Engineer: The target is a NifU family SUF system FeS assembly protein from unclassified Candidatus Arthromitus: MDLDELYKDTILYYGKNTENKREVEPYDFKKRGVNHSCGDEITISMRVCDGIIDDIAFIGEGCMISMASTSIMIDLVKGKKVEEAKRIIDIFIRMIKREVTEDEINELGDGIVFQNMQNMPARVKCATLAWHTLNEIIQD

The starting nanobody is: QVQLQESGGGLVQAGGSLRLSCAASGSLFRTNFIGWYRQAPGKQREFVAISSERIELYAGSVKGRFTISRDNAKNTVYLQMNSLEPEDTAVYYCNVIGYLKEYWGQGTQVTVSA

Folding the sequences together gives this model.
């Protein structure tokens, strides 16, 4: 198995996984993100307690890349401080631009499977939709 | 640089078992894909198994016989090899997938005698 096959299989695993496909109740924040180019549509719901993301989940439909990226993002940020989630989002977006260090990328867990997404410019929006959607939630 | 140290190789009879260990230094262990490749004499290096915290993948030729596992407290990945066959004879390499590059250990020899 070469590196591209490993990344494809990991994306397939997360894209089919439904553990994070639910609504959060009660929620503090809820935001819809849409990528009309790929037909991707997600809605993130999130509850924050004392600056910590107590629960977060999503509903929606999209391509395998957007579904996998959303599920990975949720796994990474659930239980983290909001400020930590902001940093993780920044690292992910900068990874797509190839502007991160090796130490920073260690915070992305399985999100590293998207590190070669720059080679597929049409898929970058799919990979980043969830991250931009969450960033809009927590900027405020 | 990441340091990868394999151990646990040796000589074993067909049908036997071995447990390989890969100790990773530094912080790369807990967030990355870590796995095993092998290379028999005169052959290309081939995939054996790889894991992250949520994913385990195996080559078809070893599925059901080999099990990969992790010990996060020791920064160590294990390969439990059961029902060994002479065709499993190879140098086994630990591999860590980092940012835009891979890291390799020096390898440990596994020899399975008929």
């Amino acid at each position: 198995m070469d590196l591209d096959e490993l990344y494809k299989d990991t994306i397939l695993y997360y894209g089919k996984n439904t553990e994070n496909k639910r609504e959060v109740e009660p929620y503090d924040f809820k935001k819809r993100g849409v990528n009309h180019s790929c037909g991707d549509e997600i809605t993130i719901s999130m509850r924050v307690c004392d600056g910590i993301i107590d629960d977060i989940a999503f509903i929606g439909e999209g391509c395998m890349i957007s579904m996998a990226s959303t599920s990975i993002m949720i796994d990474l940020v659930k239980g983290k401080k909001v400020e930590e989630a902001k940093r993780i989002i920044d690292i992910f977006i900068r990874m797509i631009k190839r502007e991160v260090t090796e130490d920073e990328i260690n915070e992305l867990g399985d999100g590293i499977v998207f590190q070669n997404m720059q080679n597929m410019p049409a898929r970058v929006k799919c990979a980043t939709l969830a991250w931009h959607t969450l960033n809009e939630i927590i900027q405020d | 640089q990441v340091q990868l140290q394999e151990s646990g190789g040796g000589l074993v009879q067909a049908g036997g078992s071995l447990r390989l260990s890969c100790a990773a230094s530094g912080s790369l262990f807990r967030t990355n894909f870590i796995g095993w490749y092998r290379q028999a004499p005169g052959k290309q290096r081939e995939f054996v198994a790889i894991s992250s915290e949520r994913i385990e993948l195996y080559a078809g030729s070893v599925k059901g016989r080999f099990t990969i596992s992790r010990d996060n407290a020791k920064n160590t990945v294990y390969l439990q090899m059961n029902s060994l066959e002479p065709e499993d004879t190879a140098v086994y390499y630990c591999n860590v997938i980092g940012y835009l590059k891979e890291y390799w250990g020096q390898g440990t020899q596994v020899t399975v005698s008929a």

Where does it sit?

Analyst: On a mostly helical surface spanning target M1 to E19 and M95 to N116, plus D75. Numbering is sequential along each chain, with no antibody scheme. All structures and binding changes here are computed from modelled interfaces, not measured.

Engineer: What does I55→L do in CDR2?

Analyst: I55 lies against target T10 and Y13. The mutant is expected to be a stronger binder and becomes the current lead. Leucine keeps those neighbours, and binder Y99 gains contact with target E102. The different branching may fit better, though the contacts don't establish that.

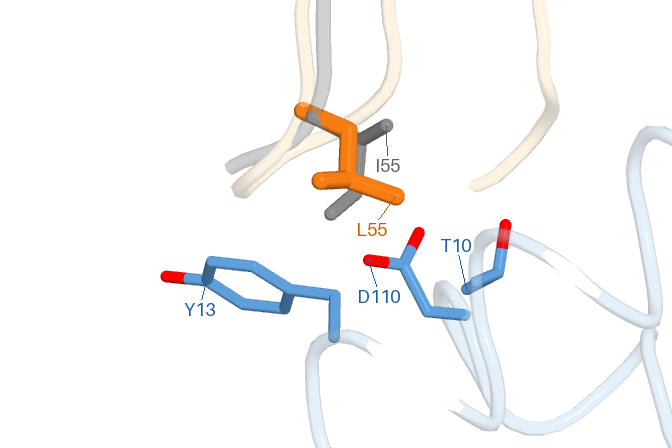
I55→L beside target T10, Y13 and D110, with the old side chain gray, the new one orange and target residues blue. Each close-up shows one of several predicted models, with close polar atoms joined by dashes; the discussion ignores those that don't recur across predictions.

Engineer: And L57→F, also in CDR2?

Analyst: L57 touches only target M1. This is a predicted gain, and it carries forward. Phenylalanine also reaches target L6 and D9, probably covering more of that helix.

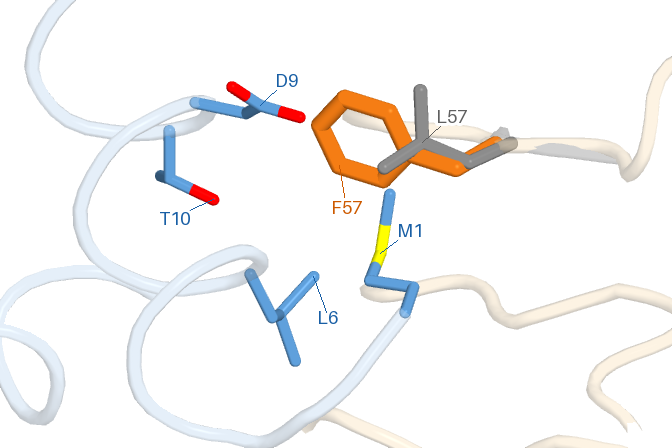
L57→F with target M1, L6, D9 and T10.

Engineer: What about F33→W in CDR1 with I50→S in CDR2?

Analyst: F33 nestles among target L6, T10, D110, I112 and V113, and I50 also meets L6. The pair gives a predicted loss. Tryptophan loses target D110 and V113, while serine only grazes L6. Either could loosen this largely nonpolar cluster.

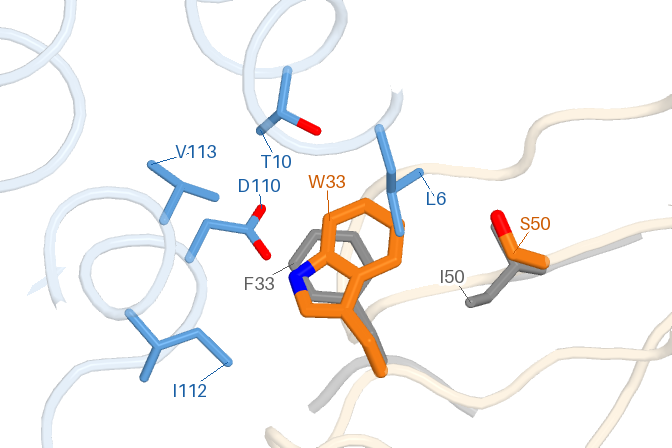
F33→W and I50→S with target L6, T10, D110, I112 and V113.

Engineer: How does G98→R fare in CDR3?

Analyst: The G98 backbone hydrogen-bonds to target Q115. Expect a much weaker binder. Arginine gives up that bond for one to the backbone of target E102, and binder Y99 loses its packing against that glutamate. A long side chain may displace the loop.

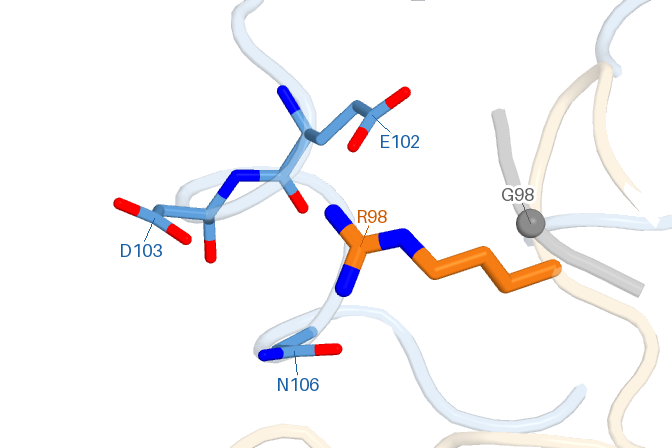
G98→R with target E102, D103 and N106.

Engineer: And its neighbour, Y99→K?

Analyst: Y99 rests against target V100, E102 and I105. The swap brings a predicted loss. Lysine hydrogen-bonds to target N106 and the E102 backbone, but the ring's packing disappears, as does binder L100's bond to target Q115. Polar bonds apparently cannot replace that coverage.

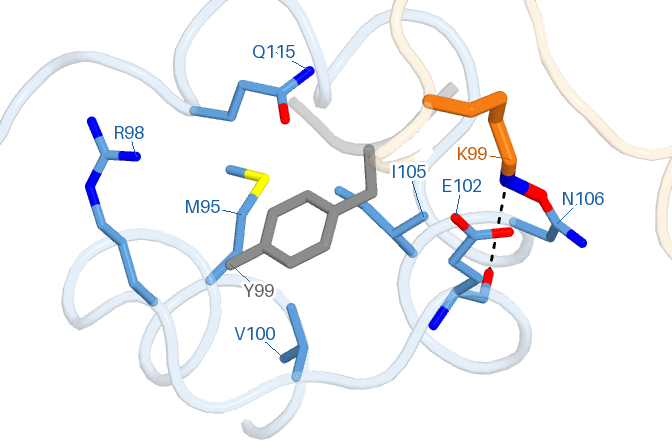
Y99→K with target V100, E102, I105, N106 and Q115.

Engineer: What happens with N32→R in CDR1 and E53→V in CDR2?

Analyst: Neither holds a steady target contact in the current lead. This mutant is expected to be a much stronger binder, and both swaps stay. R32 forms a salt bridge with target E102 and hydrogen-bonds to its backbone and to N106. V53 sits against target G109 and D110, bonding to D110 through its backbone. Adding a positive charge and removing a negative one plausibly suits this acidic surface, though the pair shares the credit.

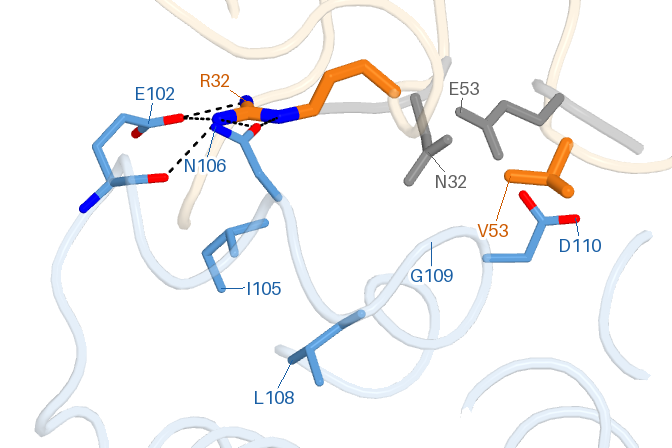
N32→R and E53→V with target E102, N106, G109 and D110.

Engineer: How about S27→G and T31→N in CDR1?

Analyst: S27 only brushes target D103 and N106, while T31 bonds to the N106 backbone. A predicted gain makes this the current lead. G27's backbone bonds to target N106, N31 keeps threonine's bond and adds contact with target G109, and binder R30 gains a salt bridge to target E107. The whole loop may settle closer.

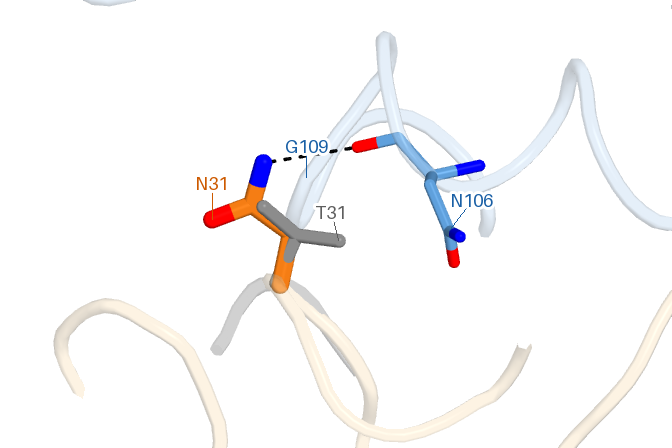
T31→N with target N106 and G109.

Engineer: Then L28→E in CDR1 with V53→K?

Analyst: L28 scarcely reaches target E102, and V53 covers target G109 and D110. The result is expected to be a weaker binder. E28 meets target N106, but K53 finds no steady partner, and binder G27 and R54 lose backbone bonds. Nearby acids evidently don't guarantee lysine a salt bridge, although E28 may share the blame.

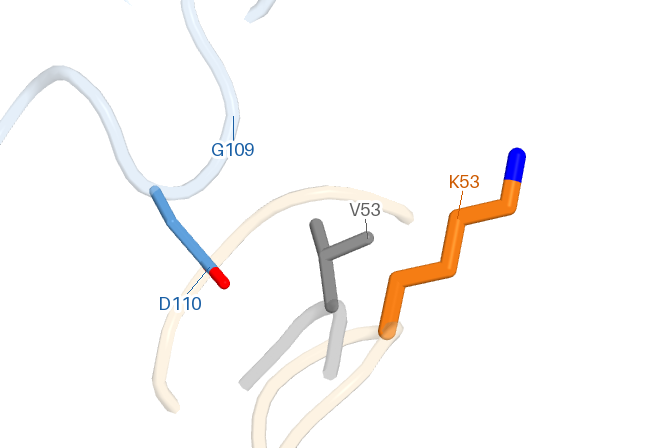
V53→K with target G109 and D110.

Engineer: What of G27→A with Y103→G in CDR3?

Analyst: G27 bonds to target N106, while Y103 lies against target E102 and hydrogen-bonds to it. Together they give a large predicted loss. Both positions lose those interactions, and binder I97 leaves target L3 and Y7. Removing the ring may unsettle CDR3, but alanine's part cannot be separated.

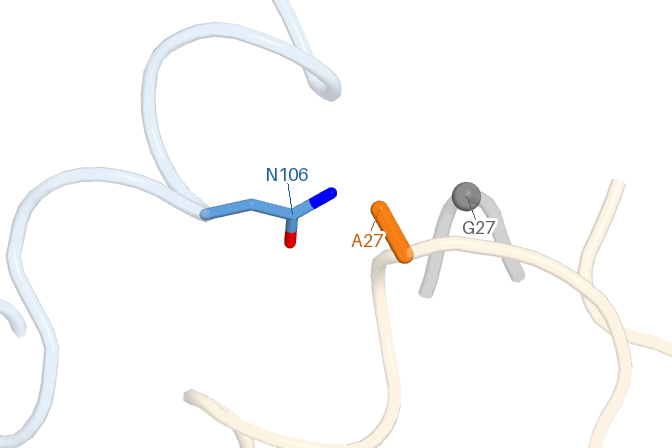
G27→A with target N106.

Engineer: And Y99→R with L100→Y, both in CDR3?

Analyst: Y99 touches target R98, V100, I105 and Q115, and L100 touches R98 and Q115. Predicted binding is about unchanged, so the current lead stands. R99 retains target V100 and I105, while Y100 keeps its Q115 backbone bond and adds a bond to the target M95 backbone. Unlike the lysine mutant, this pair preserves much of the packing, which may explain the tie.

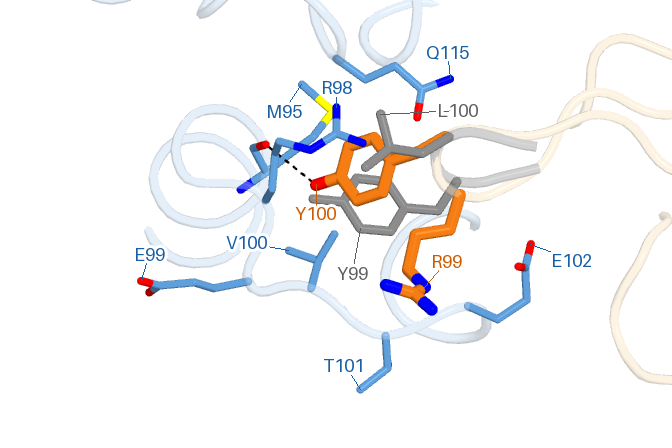
Y99→R and L100→Y with target M95, R98, V100, E102 and Q115.

Engineer: What does G27→D with Y103→F do?

Analyst: The old residues again bond to target N106 and E102, respectively. There is no clear predicted change, and neither swap is kept. D27 preserves the backbone bond despite the like charge of target D103 nearby, and F103 still leans on target E102. That suggests glycine is dispensable at 27, and that the ring at 103 matters more than its hydroxyl.

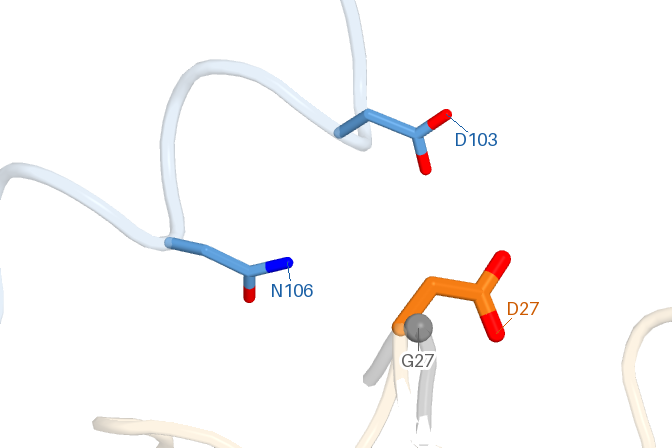
G27→D with target D103 and N106.

Engineer: How does F33→N do?

Analyst: F33 fills the space between target L6, T10, D110, I112 and V113. The predicted loss is large. Asparagine makes only glancing contacts, and binder G27, R30 and S52 lose their polar links. A small polar side chain probably leaves the patch unfilled and nearby loops unsupported.

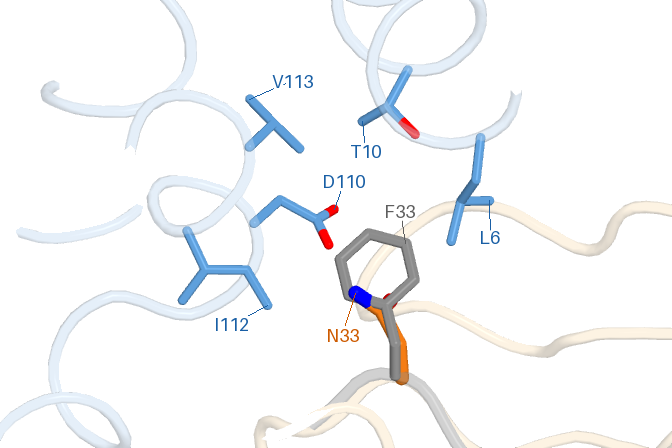
F33→N with target L6, T10, D110, I112 and V113.

Engineer: What about N31→H with F57→L?

Analyst: N31 engages target N106 and G109, and F57 spans target M1, L6 and D9. This is expected to be a weaker binder. Histidine hardly meets either partner, and leucine retreats to M1 alone. That undoes the earlier predicted gain at 57, though histidine may cost something too.

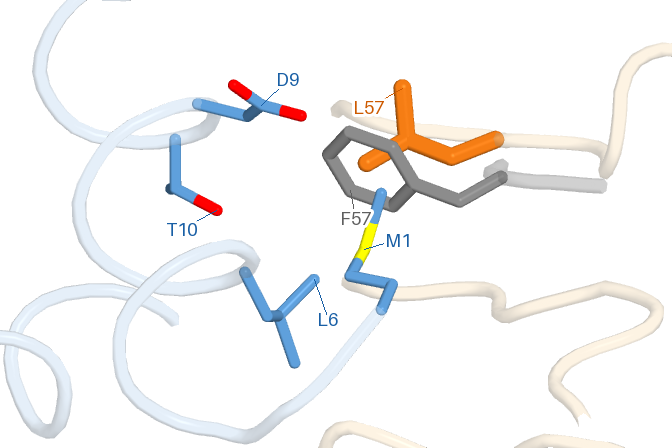
F57→L with target M1, L6, D9 and T10.

Engineer: And R32→L?

Analyst: R32 ties together target E102, I105 and N106. A large predicted loss follows. Leucine touches target I112 instead, and several other CDR1 contacts vanish. Binder K101 picks up a salt bridge to target E102, but that apparently cannot replace arginine's network.

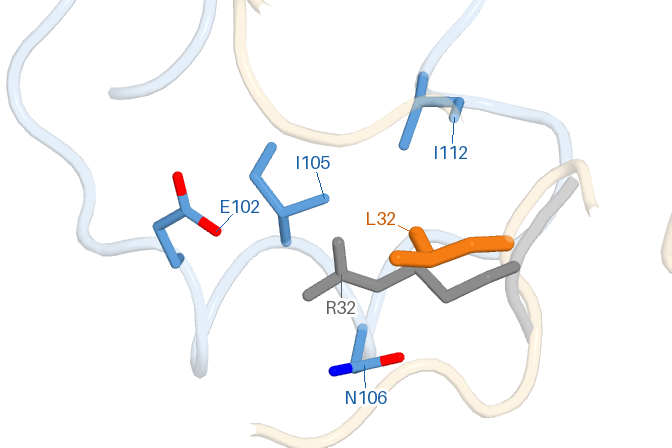
R32→L with target E102, I105, N106 and I112.

Engineer: What about L55→V with E102→Y in the binder's own CDR3?

Analyst: L55 contacts target T10 and Y13, while binder E102 has no steady partner. The mutant shows a predicted loss. Valine keeps both neighbours and tyrosine reaches target L3, but binder R30 loses target E107 and I97 loses target Y7. Shorter valine may fit less snugly, though the contacts don't single out either swap.

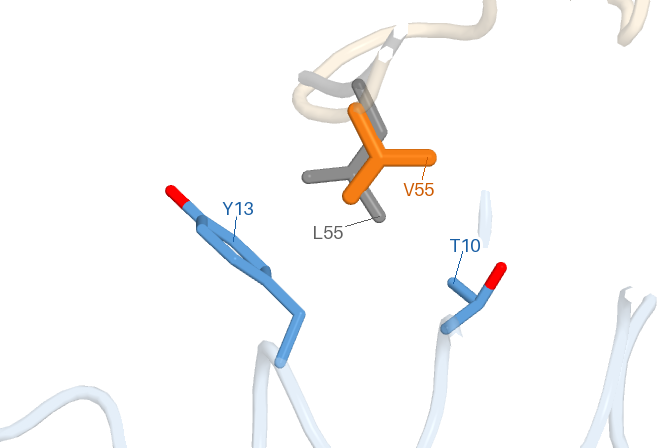
L55→V with target T10 and Y13.

Engineer: How does R32→E compare?

Analyst: R32 supplies a salt bridge to target E102 and a hydrogen bond to N106. The mutant is expected to be a far weaker binder. Glutamate merely rests against target N106 and is probably repelled by E102. Since leucine also fares badly, losing arginine's bonds is the likely common cause.

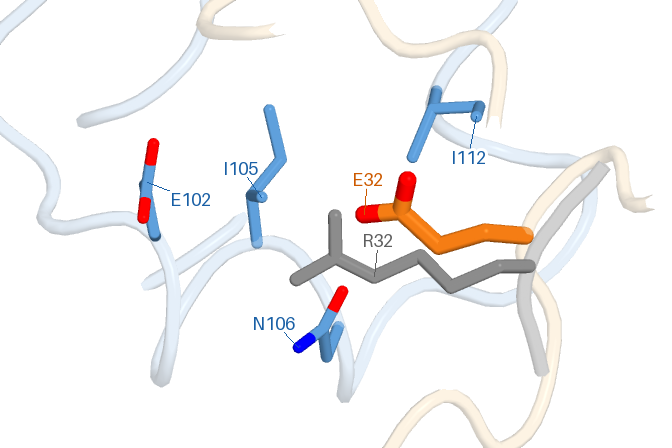
R32→E with target E102, I105, N106 and I112.

Engineer: And binder E102→Q?

Analyst: That glutamate makes no lasting target contact. Predicted binding stays essentially level, so the swap is not kept. Glutamine just skims target L3, suggesting that charge matters little here.

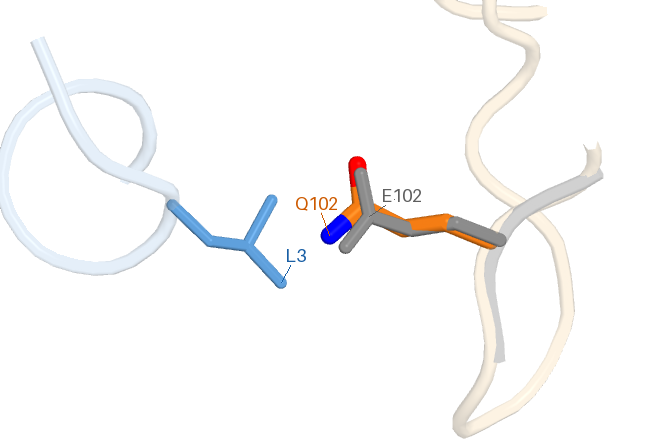
Binder E102→Q with target L3.

Engineer: Which design comes out best overall?

Analyst: The one carrying S27→G, T31→N, N32→R, E53→V, I55→L and L57→F. It is expected to be a much stronger binder than the start, and its interface is modelled with confidence: QVQLQESGGGLVQAGGSLRLSCAASGGLFRNRFIGWYRQAPGKQREFVAISSVRLEFYAGSVKGRFTISRDNAKNTVYLQMNSLEPEDTAVYYCNVIGYLKEYWGQGTQVTVSA

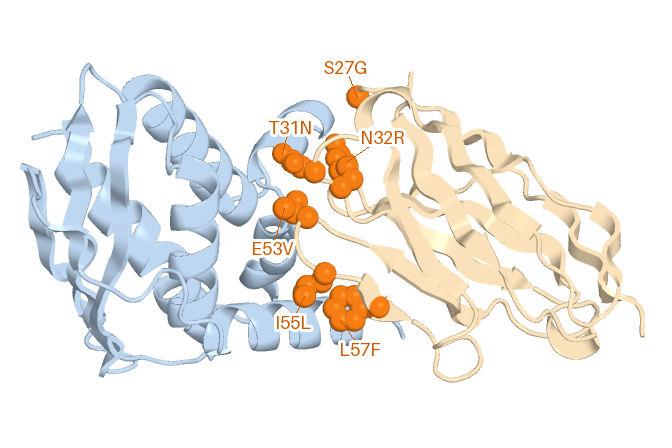
The final complex, with the target pale blue, the binder pale orange and side chains that differ from the start as orange spheres.

Engineer: So what does this target want from a binder?

Analyst: The predictions favor phenylalanine at binder 33, filling the patch around target L6, I112 and V113, and arginine at 32, linking target E102 and N106. Along the target's first helix they favor leucine at 55 and phenylalanine at 57. Valine at 53, glycine at 27 and asparagine at 31 suit the stretch from target N106 to D110, though each is supported only as part of a pair. In CDR3 they favor glycine at 98, broad packing from 99 and 100, and a ring at 103. They argue against a small polar residue at 33, leucine or glutamate at 32, arginine at 98, and lysines that trade packing for charge.